# Editing a nanobody against a bacterial VOC domain-containing protein

Target, a bacterial VOC domain-containing protein: MKIKGIVWLGTRTDRFEQMTDFCRDLLGLSQRLLEPGFAVFDLPNGDVLEVFGPQQSVNAFMDHPVAGFLVDDIAAARCEMEAKGIEFIVPIHGDFDDYRWTHFRAPDGFVYELTYSTSHPAIAE

Starting nanobody, numbered sequentially along the chain: QVQLQESGGGLVQAGGSLRLSCAASGNSSSLRRMGWYRQAPGKEREFVAAIFWDGGTLYADSVKGRFTISRDNAKNTVYLQMNSLKPEDTAVYYCASNYGDYWGQGTQVTVSS

The two are predicted to dock like this:
């Protein structure tokens, strides 16, 4: 497998408004999306920060910030990692070839994301 | 590349119902999230509802309990069932893929008092 970068950070919190205010007002991140329980912020380099509130059902396993590794072939990367004993906690998600993701428990005991995206600058260029 | 086409808008009396559809075509493989937004004349576009890949939904407070978003994956179509319509629901309704990567052209909803 080939790691192309850490391109995603997700955080789930019951302090949703405080966290989105922090990202927008203090960090100055460009707010792409804000809705009840879900927010998306763009970083200057094309990476993404997502904030999940308690009313959001997706990624309910998140009890800490989760970093996402961009890979060139998510199915092959998962297979290689499983052969080395890495536990994956969800199936590979995503509709079709353009954007797919999954979550695994790393040796430090924390959950991380494995991501594939054809539109990310590290892949698209 | 995703192409989005809204339909189902029109004129309806207050208290009535409409069902909007958003059909996705082209390379629709990246539809992890679909959302409905609306914009009334002279106002900023506002969030209405969203549906995620796992079937999870979010609603703006102003429509919660009255609007229902649903998805038919076999047809690559997202629906917005709008019940108990009010004049303040009058707007052009847009569907958008994922995080606003692709937008439809919009469909007009007019609710008369």
């Amino acid at each position: 497998m080939k790691i192309k970068g850490i391109v995603w950070l997700g955080t789930r919190t019951d302090r949703f408004e405080q966290m989105t205010d922090f990202c927008r007002d203090l960090l100055g991140l460009s707010q792409r999306l804000l809705e009840p329980g879900f927010a998306v912020f763009d970083l200057p380099n094309g990476d993404v920060l997502e904030v999940f509130g308690p009313q959001q059902s997706v990624n309910a396993f998140m009890d800490h910030p989760v970093a996402g590794f961009l890979v060139d072939d998510i199915a092959a990367a998962r297979c290689e990692m499983e052969a080395k004993g890495i536990e994956f906690i969800v199936p590979i998600h995503g509709d079709f070839d353009d954007y797919r993701w999954t979550h695994f428990r790393a040796p430090d005991g924390f959950v991380y994301e494995l991501t594939y995206s054809t539109s990310h600058p590290a892949i698209a260029e | 590349q995703v192409q989005l086409q809204e339909s189902g808008g029109g004129l309806v009396q207050a208290g009535g119902s409409l069902r909007l559809s958003c059909a996705a075509s082209g390379n629709s493989s990246s539809l992890r999230r679909m959302g409905w937004y609306r914009q009334a004349p002279g106002k900023e576009r506002e969030f209405v509802a969203a549906i995620f890949w796992d079937g999870g939904t979010l609603y703006a407070d102003s429509v919660k309990g009255r609007f229902t978003i649903s998805r038919d994956n076999a047809k690559n179509t997202v629906y917005l069932q709008m019940n108990s319509l009010k004049p303040e629901d009058t707007a052009v309704y847009y569907c958008a893929s994922n995080y606003g990567d692709y937008w439809g052209q919009g469909t007009q909803v007019t609710v008369s008092s």

Every structure and outcome described here comes from computational prediction, and none is measured.

## Serine 28 to threonine, phenylalanine 52 to tyrosine

Problem: How do these edits affect the binder compared with the incumbent, the starting design?

Solution: The design probably matches the incumbent, which stays. Neither residue at binder position 28 touches the target steadily. In CDR2, Tyr52 keeps the packing against target Phe38, Gln56 and Val58, and its hydroxyl allows a hydrogen bond to target Glu35. Losses may offset this: binder Ser30 loses its backbone hydrogen bond with target Asp95, and binder Leu58 leaves target Glu35.

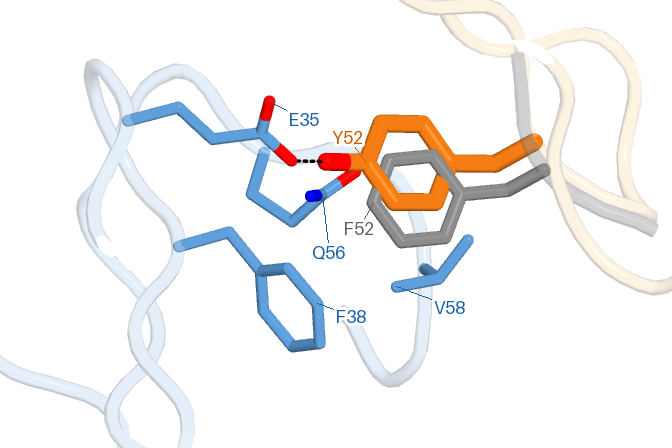
Phenylalanine 52 to tyrosine, with the old side chain gray, the new one orange, and target Glu35, Phe38, Gln56 and Val58 blue. In every panel, a dashed line is a polar contact in that particular model; the text follows the consensus of the predictions, so the two can differ.

## Serine 30 to tyrosine, arginine 33 to leucine, aspartate 54 to tyrosine

Problem: Is the binder predicted to bind better with these edits?

Solution: No, worse, and it has no reliable placement. In the incumbent, Ser30 hydrogen-bonds to target Asp95 and Asp54 rests against target Val58. Binder Arg33, in CDR1, lies against target Leu33 and Phe38 and forms a salt bridge with target Glu35. Leucine cannot supply that charge, though the bulky tyrosines may also contribute.

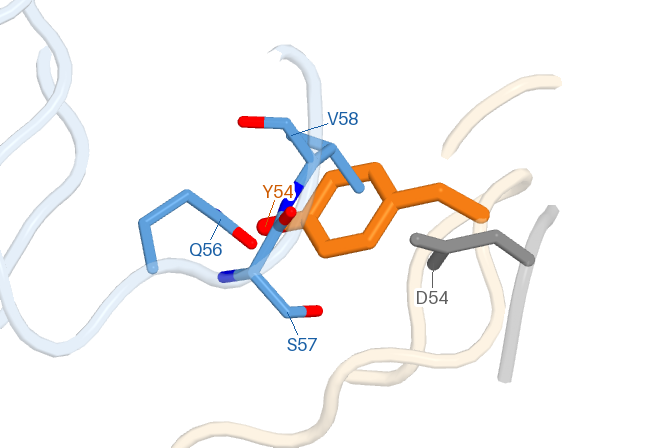
Aspartate 54 to tyrosine, laid onto the earlier pose, with target Gln56, Ser57 and Val58.

## Serine 29 to isoleucine, arginine 33 to asparagine

Problem: Gain, loss or no change from these CDR1 edits?

Solution: A predicted loss, with the pose uncertain. Binder Ser29 only grazes target Asp95 and Phe96, so position 33 is the likelier cause. Asparagine is polar but lacks the reach and charge with which arginine engages target Glu35.

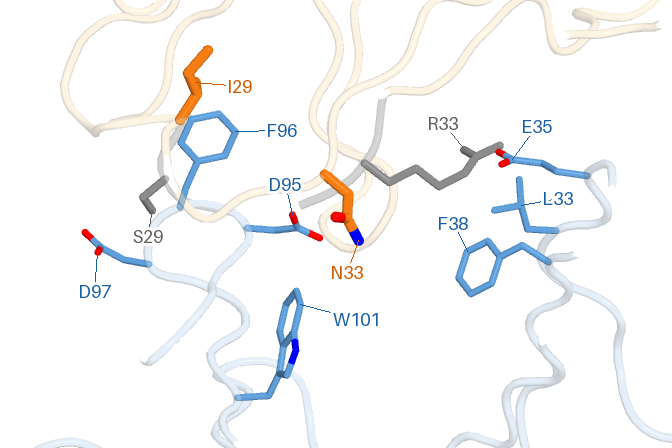
Arginine 33 to asparagine and serine 29 to isoleucine, with target residues including Leu33, Glu35, Asp95 and Phe96.

## Arginine 32 to phenylalanine, aspartate 54 to tyrosine

Problem: True or false: this design is predicted to bind less tightly than the incumbent.

Solution: True, it is expected to bind less tightly, and no dependable pose emerges. Binder Arg32 forms a salt bridge with target Glu50, hydrogen-bonds to target Tyr99, and lies against that ring and target Trp101. Phenylalanine could pack there but cannot make the polar links. Tyr54, beside target Val58, again shares the suspicion.

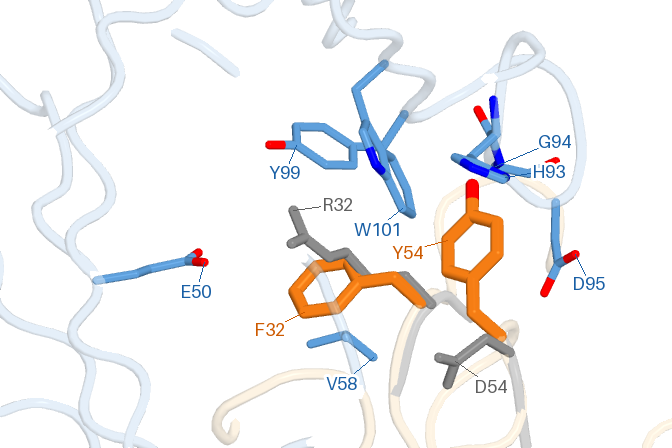
Aspartate 54 to tyrosine and arginine 32 to phenylalanine, laid onto the earlier pose, with target residues including Glu50, Val58, Tyr99 and Trp101.

## Serine 30 to arginine, arginine 32 to serine, glycine 56 to aspartate

Problem: Would ordering this design be expected to give me a better binder?

Solution: No, a worse one is predicted, with its position unresolved. Serine is probably too short to replace binder Arg32 against target Glu50, Tyr99 and Trp101, and an arginine two positions away does not rescue the design. Binder Gly56, which brushes target Ser57, also changes, so the cause is not isolated.

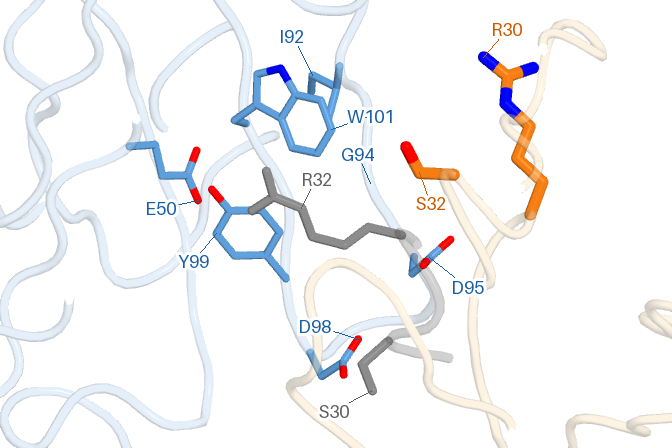
Arginine 32 to serine and serine 30 to arginine, with target residues including Glu50, Asp95, Tyr99 and Trp101.

## Glycine 56 to alanine, leucine 58 to valine

Problem: Should I prioritize these CDR2 edits when choosing binders to make?

Solution: No, predicted binding falls and the placement is unreliable. Binder Leu58 lies against target Glu35, Pro36 and Gln55, which the shorter valine may not reach. Alternatively, the binder's loop may need glycine's backbone freedom at position 56.

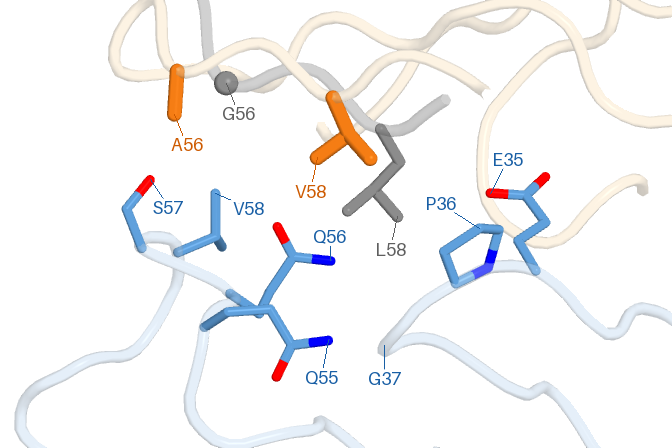
Leucine 58 to valine and glycine 56 to alanine, with target residues including Glu35, Pro36, Gln55 and Ser57.

## Serine 30 to alanine, glycine 100 to leucine

Problem: How do these edits affect the binder compared with the incumbent?

Solution: The design probably outperforms it and becomes the incumbent, carrying both edits forward. In CDR3, Gly100 has no steady contact, whereas Leu100 settles against target Leu33. Binder Ala30 loses the backbone hydrogen bond with target Asp95. The new hydrophobic contact is therefore the likelier source of the gain, though the edits are not tested apart.

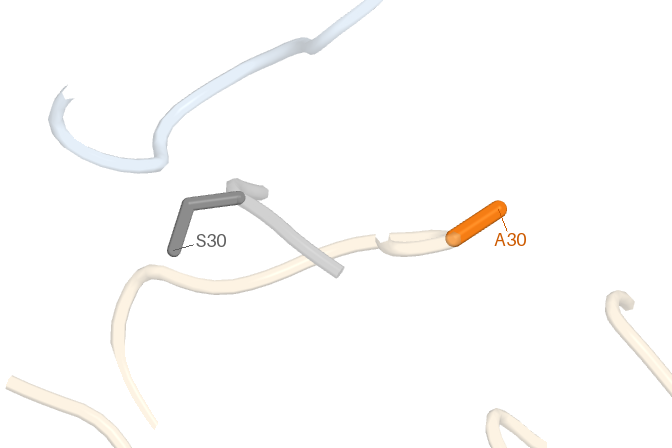
Serine 30 to alanine, with the old binder laid onto the new pose and no target residue close enough to draw.

## Serine 29 to aspartate, asparagine 98 to glycine

Problem: Is the binder predicted to bind better with these edits?

Solution: Yes, better, and both pass into the new incumbent. Binder Asp29 gives up serine's faint contact with target Asp95 and Phe96. Position 98, in CDR3, has no steady contact before or after, and binder Leu58 comes away from target Glu35. The contacts do not explain this gain.

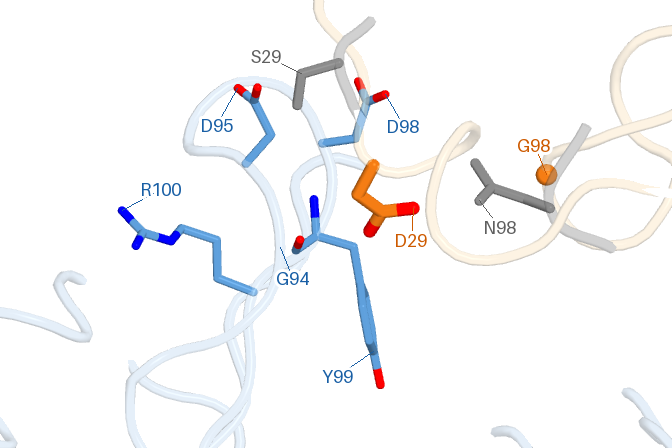
Serine 29 to aspartate and asparagine 98 to glycine, with the old binder laid onto the new pose near target residues including Asp95, Asp98 and Tyr99.

## Leucine 58 to phenylalanine, leucine 100 to aspartate

Problem: Gain, loss or no change from these edits?

Solution: A large predicted loss, without a trustworthy pose. Binder Leu58 fits against target Pro36, Gln55 and Gln56, where a rigid ring may crowd. Asp100 would put a charge where leucine meets the hydrophobic target Leu33. Either edit could be responsible.

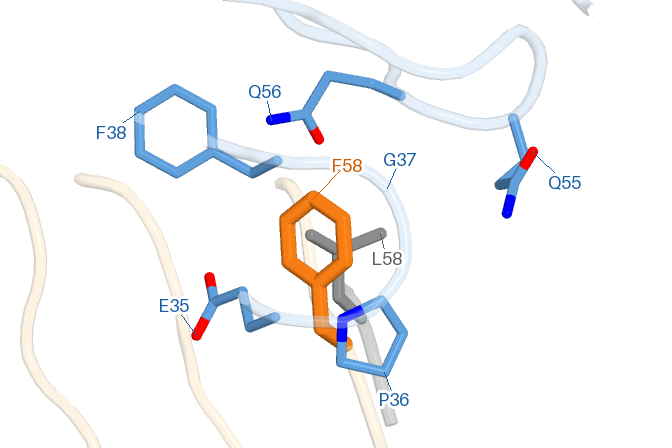
Leucine 58 to phenylalanine, with target residues including Pro36, Gln55 and Gln56.

## Arginine 33 to valine, tryptophan 53 to phenylalanine

Problem: True or false: this design is predicted to bind less tightly than the incumbent.

Solution: True, it is expected to bind far less tightly, and its pose is uncertain. Valine cannot form binder Arg33's salt bridge with target Glu35. In CDR2, Trp53 spans target Val58, His93 and Trp101, a surface that a smaller ring may cover poorly.

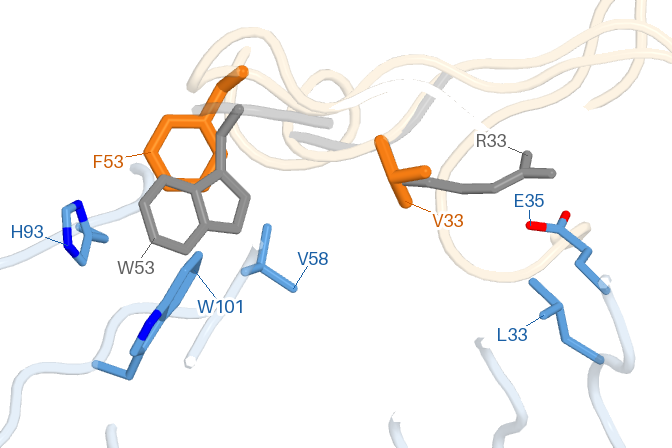
Tryptophan 53 to phenylalanine and arginine 33 to valine, laid onto the earlier pose, with target Leu33, Glu35, Val58, His93 and Trp101.

## Aspartate 29 to phenylalanine, alanine 30 to serine, aspartate 54 to asparagine

Problem: Would ordering this design be expected to give me a better binder?

Solution: Yes, a better one is predicted, and all three edits enter the incumbent. Binder Ser30 and the backbone of Leu31 gain hydrogen bonds to target Asp95, which Phe29 just brushes. Binder Asn54 keeps aspartate's hydrogen bond to target Ser57 and packing on Val58, while binder Tyr37 loses a hydrogen bond to target Glu35. Better anchoring of CDR1 and less negative charge near an acidic target loop may both help.

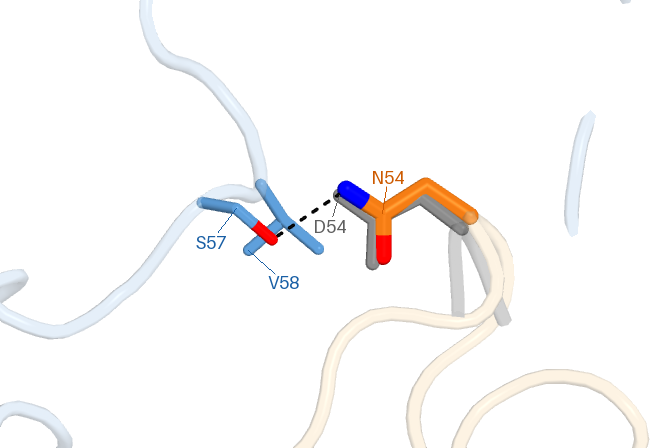
Aspartate 54 to asparagine, with target Ser57 and Val58.

## Arginine 32 to lysine, leucine 100 to glutamate

Problem: Should I prioritize these edits?

Solution: No, predicted binding falls sharply. Binder Lys32 still lies against target Tyr99 and Trp101 and forms a salt bridge with target Glu50, which Arg32 lacks in this incumbent. However, the hydrogen bonds from binder positions 30 and 32 to target Asp95 disappear. Glu100 still touches target Leu33, but its charge probably suits that surface poorly.

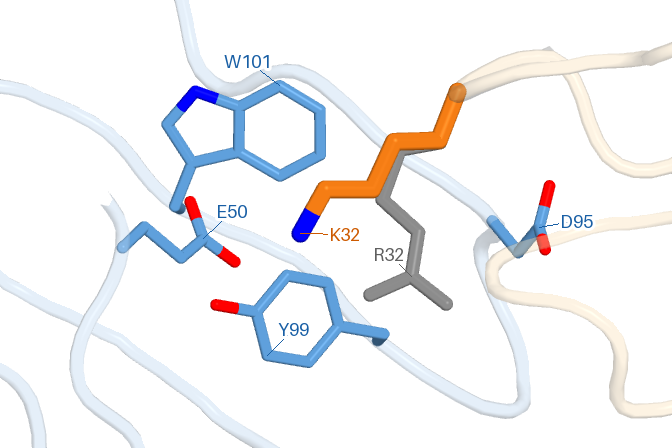
Arginine 32 to lysine, with target Glu50, Asp95, Tyr99 and Trp101.

## Tyrosine 59 to aspartate, leucine 100 to histidine

Problem: How do these edits affect the binder compared with the incumbent?

Solution: The design probably underperforms it by a wide margin, and no reliable pose is found. Binder Tyr59 only skims target Pro36, though it may support the nanobody's own structure. His100 is more polar than leucine and plausibly a poorer partner for target Leu33.

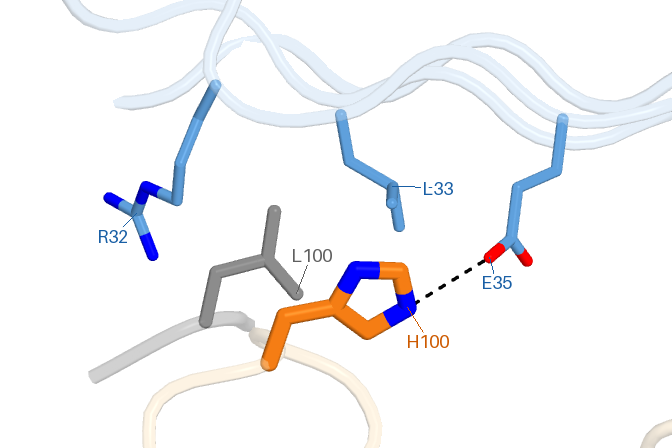
Leucine 100 to histidine, with target Arg32, Leu33 and Glu35.

## Arginine 33 to tyrosine, leucine 100 to glycine

Problem: Is the binder predicted to bind better with these edits?

Solution: No, far worse. Binder Tyr33 lies against target Leu33, Glu35 and Phe38 but has no salt bridge, and Gly100 loses contact with target Leu33. The pose shifts, breaking hydrogen bonds from binder Ser30 and Leu31 to target Asp95 and from Asn54 to target Ser57. New contacts, including a salt bridge from binder Arg32 to target Glu50, apparently do not compensate.

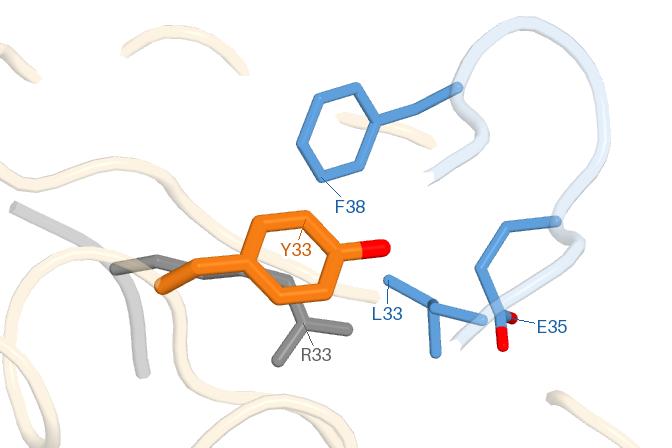
Arginine 33 to tyrosine, with target Leu33, Glu35 and Phe38.

## Phenylalanine 52 to glutamine, aspartate 101 to leucine

Problem: Gain, loss or no change from these edits?

Solution: A large predicted loss, with placement in doubt. Glutamine lacks the ring that binder Phe52 sets against target Phe38, Gln56 and Val58. In CDR3, leucine cannot replace Asp101's salt bridge with target Arg32. Either loss might suffice.

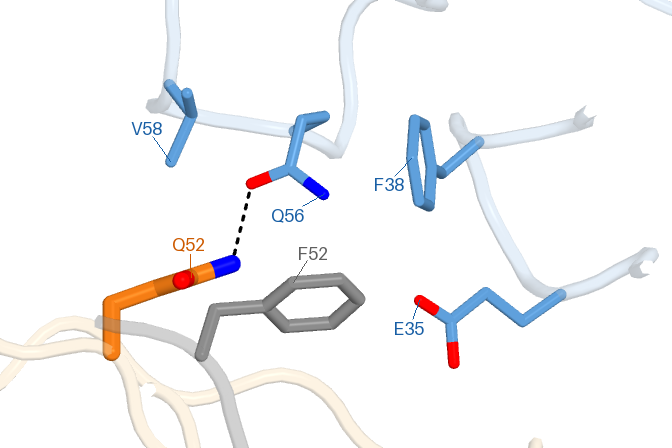
Phenylalanine 52 to glutamine, with target Glu35, Phe38, Gln56 and Val58.

## Phenylalanine 52 to isoleucine, tyrosine 99 to phenylalanine

Problem: True or false: this design is predicted to bind less tightly than the incumbent.

Solution: True, much weaker binding is expected, and the pose is unsettled. Binder Tyr99, in CDR3, nestles against target Phe38, Val40 and Glu50 and hydrogen-bonds to Glu50, a link that phenylalanine's bare ring cannot make. Ile52 is hydrophobic but not flat, and may fit target Phe38 poorly. Their separate effects are unknown.

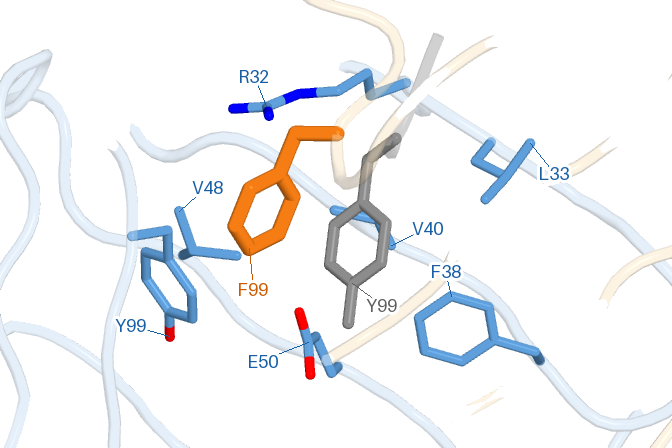
Tyrosine 99 to phenylalanine, with target residues including Phe38, Val40 and Glu50.

## Phenylalanine 29 to serine, leucine 100 to arginine

Problem: Would ordering this design be expected to give me a better binder?

Solution: No, a far worse one is predicted. Binder Ser29 gains hydrogen bonds to target Asp98 and packs against target Phe96 and Tyr99. Binder Arg100 still touches target Leu33 and hydrogen-bonds to the backbone of target Arg32. Yet binder Ser30 and Leu31 lose their bonds to target Asp95, and Asn54 leaves target Val58. Those contacts may matter more than the new ones.

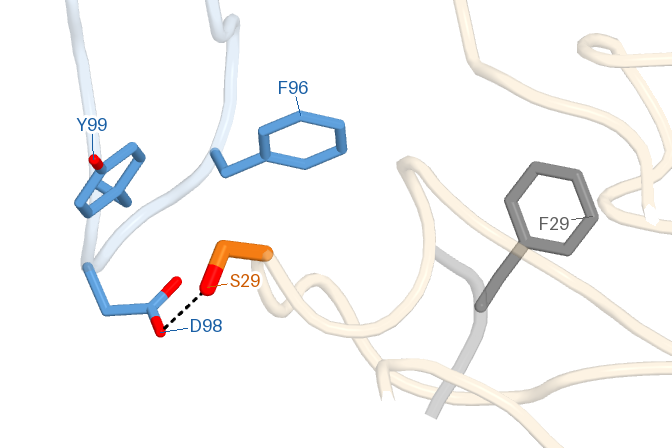
Phenylalanine 29 to serine, with the old binder laid onto the new pose near target Phe96, Asp98 and Tyr99.

## What the predictions favor

The best design overall is the last incumbent: QVQLQESGGGLVQAGGSLRLSCAASGNSFSLRRMGWYRQAPGKEREFVAAIFWNGGTLYADSVKGRFTISRDNAKNTVYLQMNSLKPEDTAVYYCASGYLDYWGQGTQVTVSS

It is predicted to bind far better than the start, with a confidently modelled interface. Its net edits are serine 29 to phenylalanine, aspartate 54 to asparagine, asparagine 98 to glycine and glycine 100 to leucine.

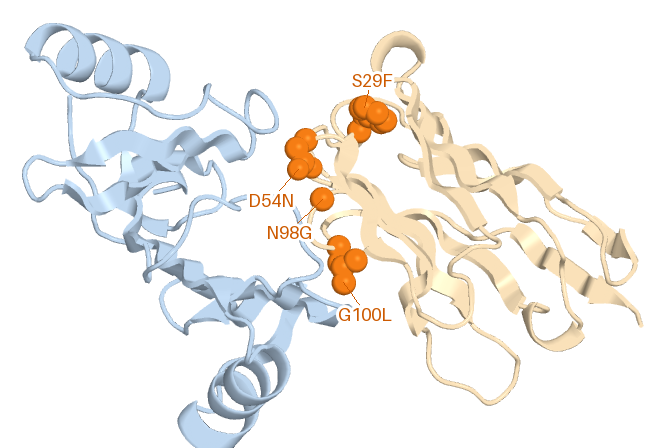
The final complex, with the target pale blue, the binder pale orange, and side chains that differ from the start as orange spheres.

Because edits come in groups, each positional preference is an inference. The predictions favor aromatic binder residues on the target's hydrophobic surfaces: Phe47 at target Pro36, Phe52 (or perhaps tyrosine) at target Phe38 and Val58, Trp53 at target His93 and Trp101, and Tyr99 at target Phe38 and Val40, with its hydroxyl toward Glu50. They favor leucine at binder position 100 for target Leu33, and at 58 for target Gln55 and Gln56.

Around this packing, they favor binder Arg33 paired with target Glu35, binder Asp101 paired with target Arg32, and binder Arg32 against target Tyr99 and Trp101. Small polar residues suit the target's loops: binder Ser30, helped by the neighboring backbone, holds target Asp95, and Asn54 holds target Ser57.

The predictions argue against replacing either CDR1 arginine, giving up the aromatic rings, putting polar or charged side chains at binder position 100, or trading the hydrogen bonds to target Asp95 for new contacts elsewhere.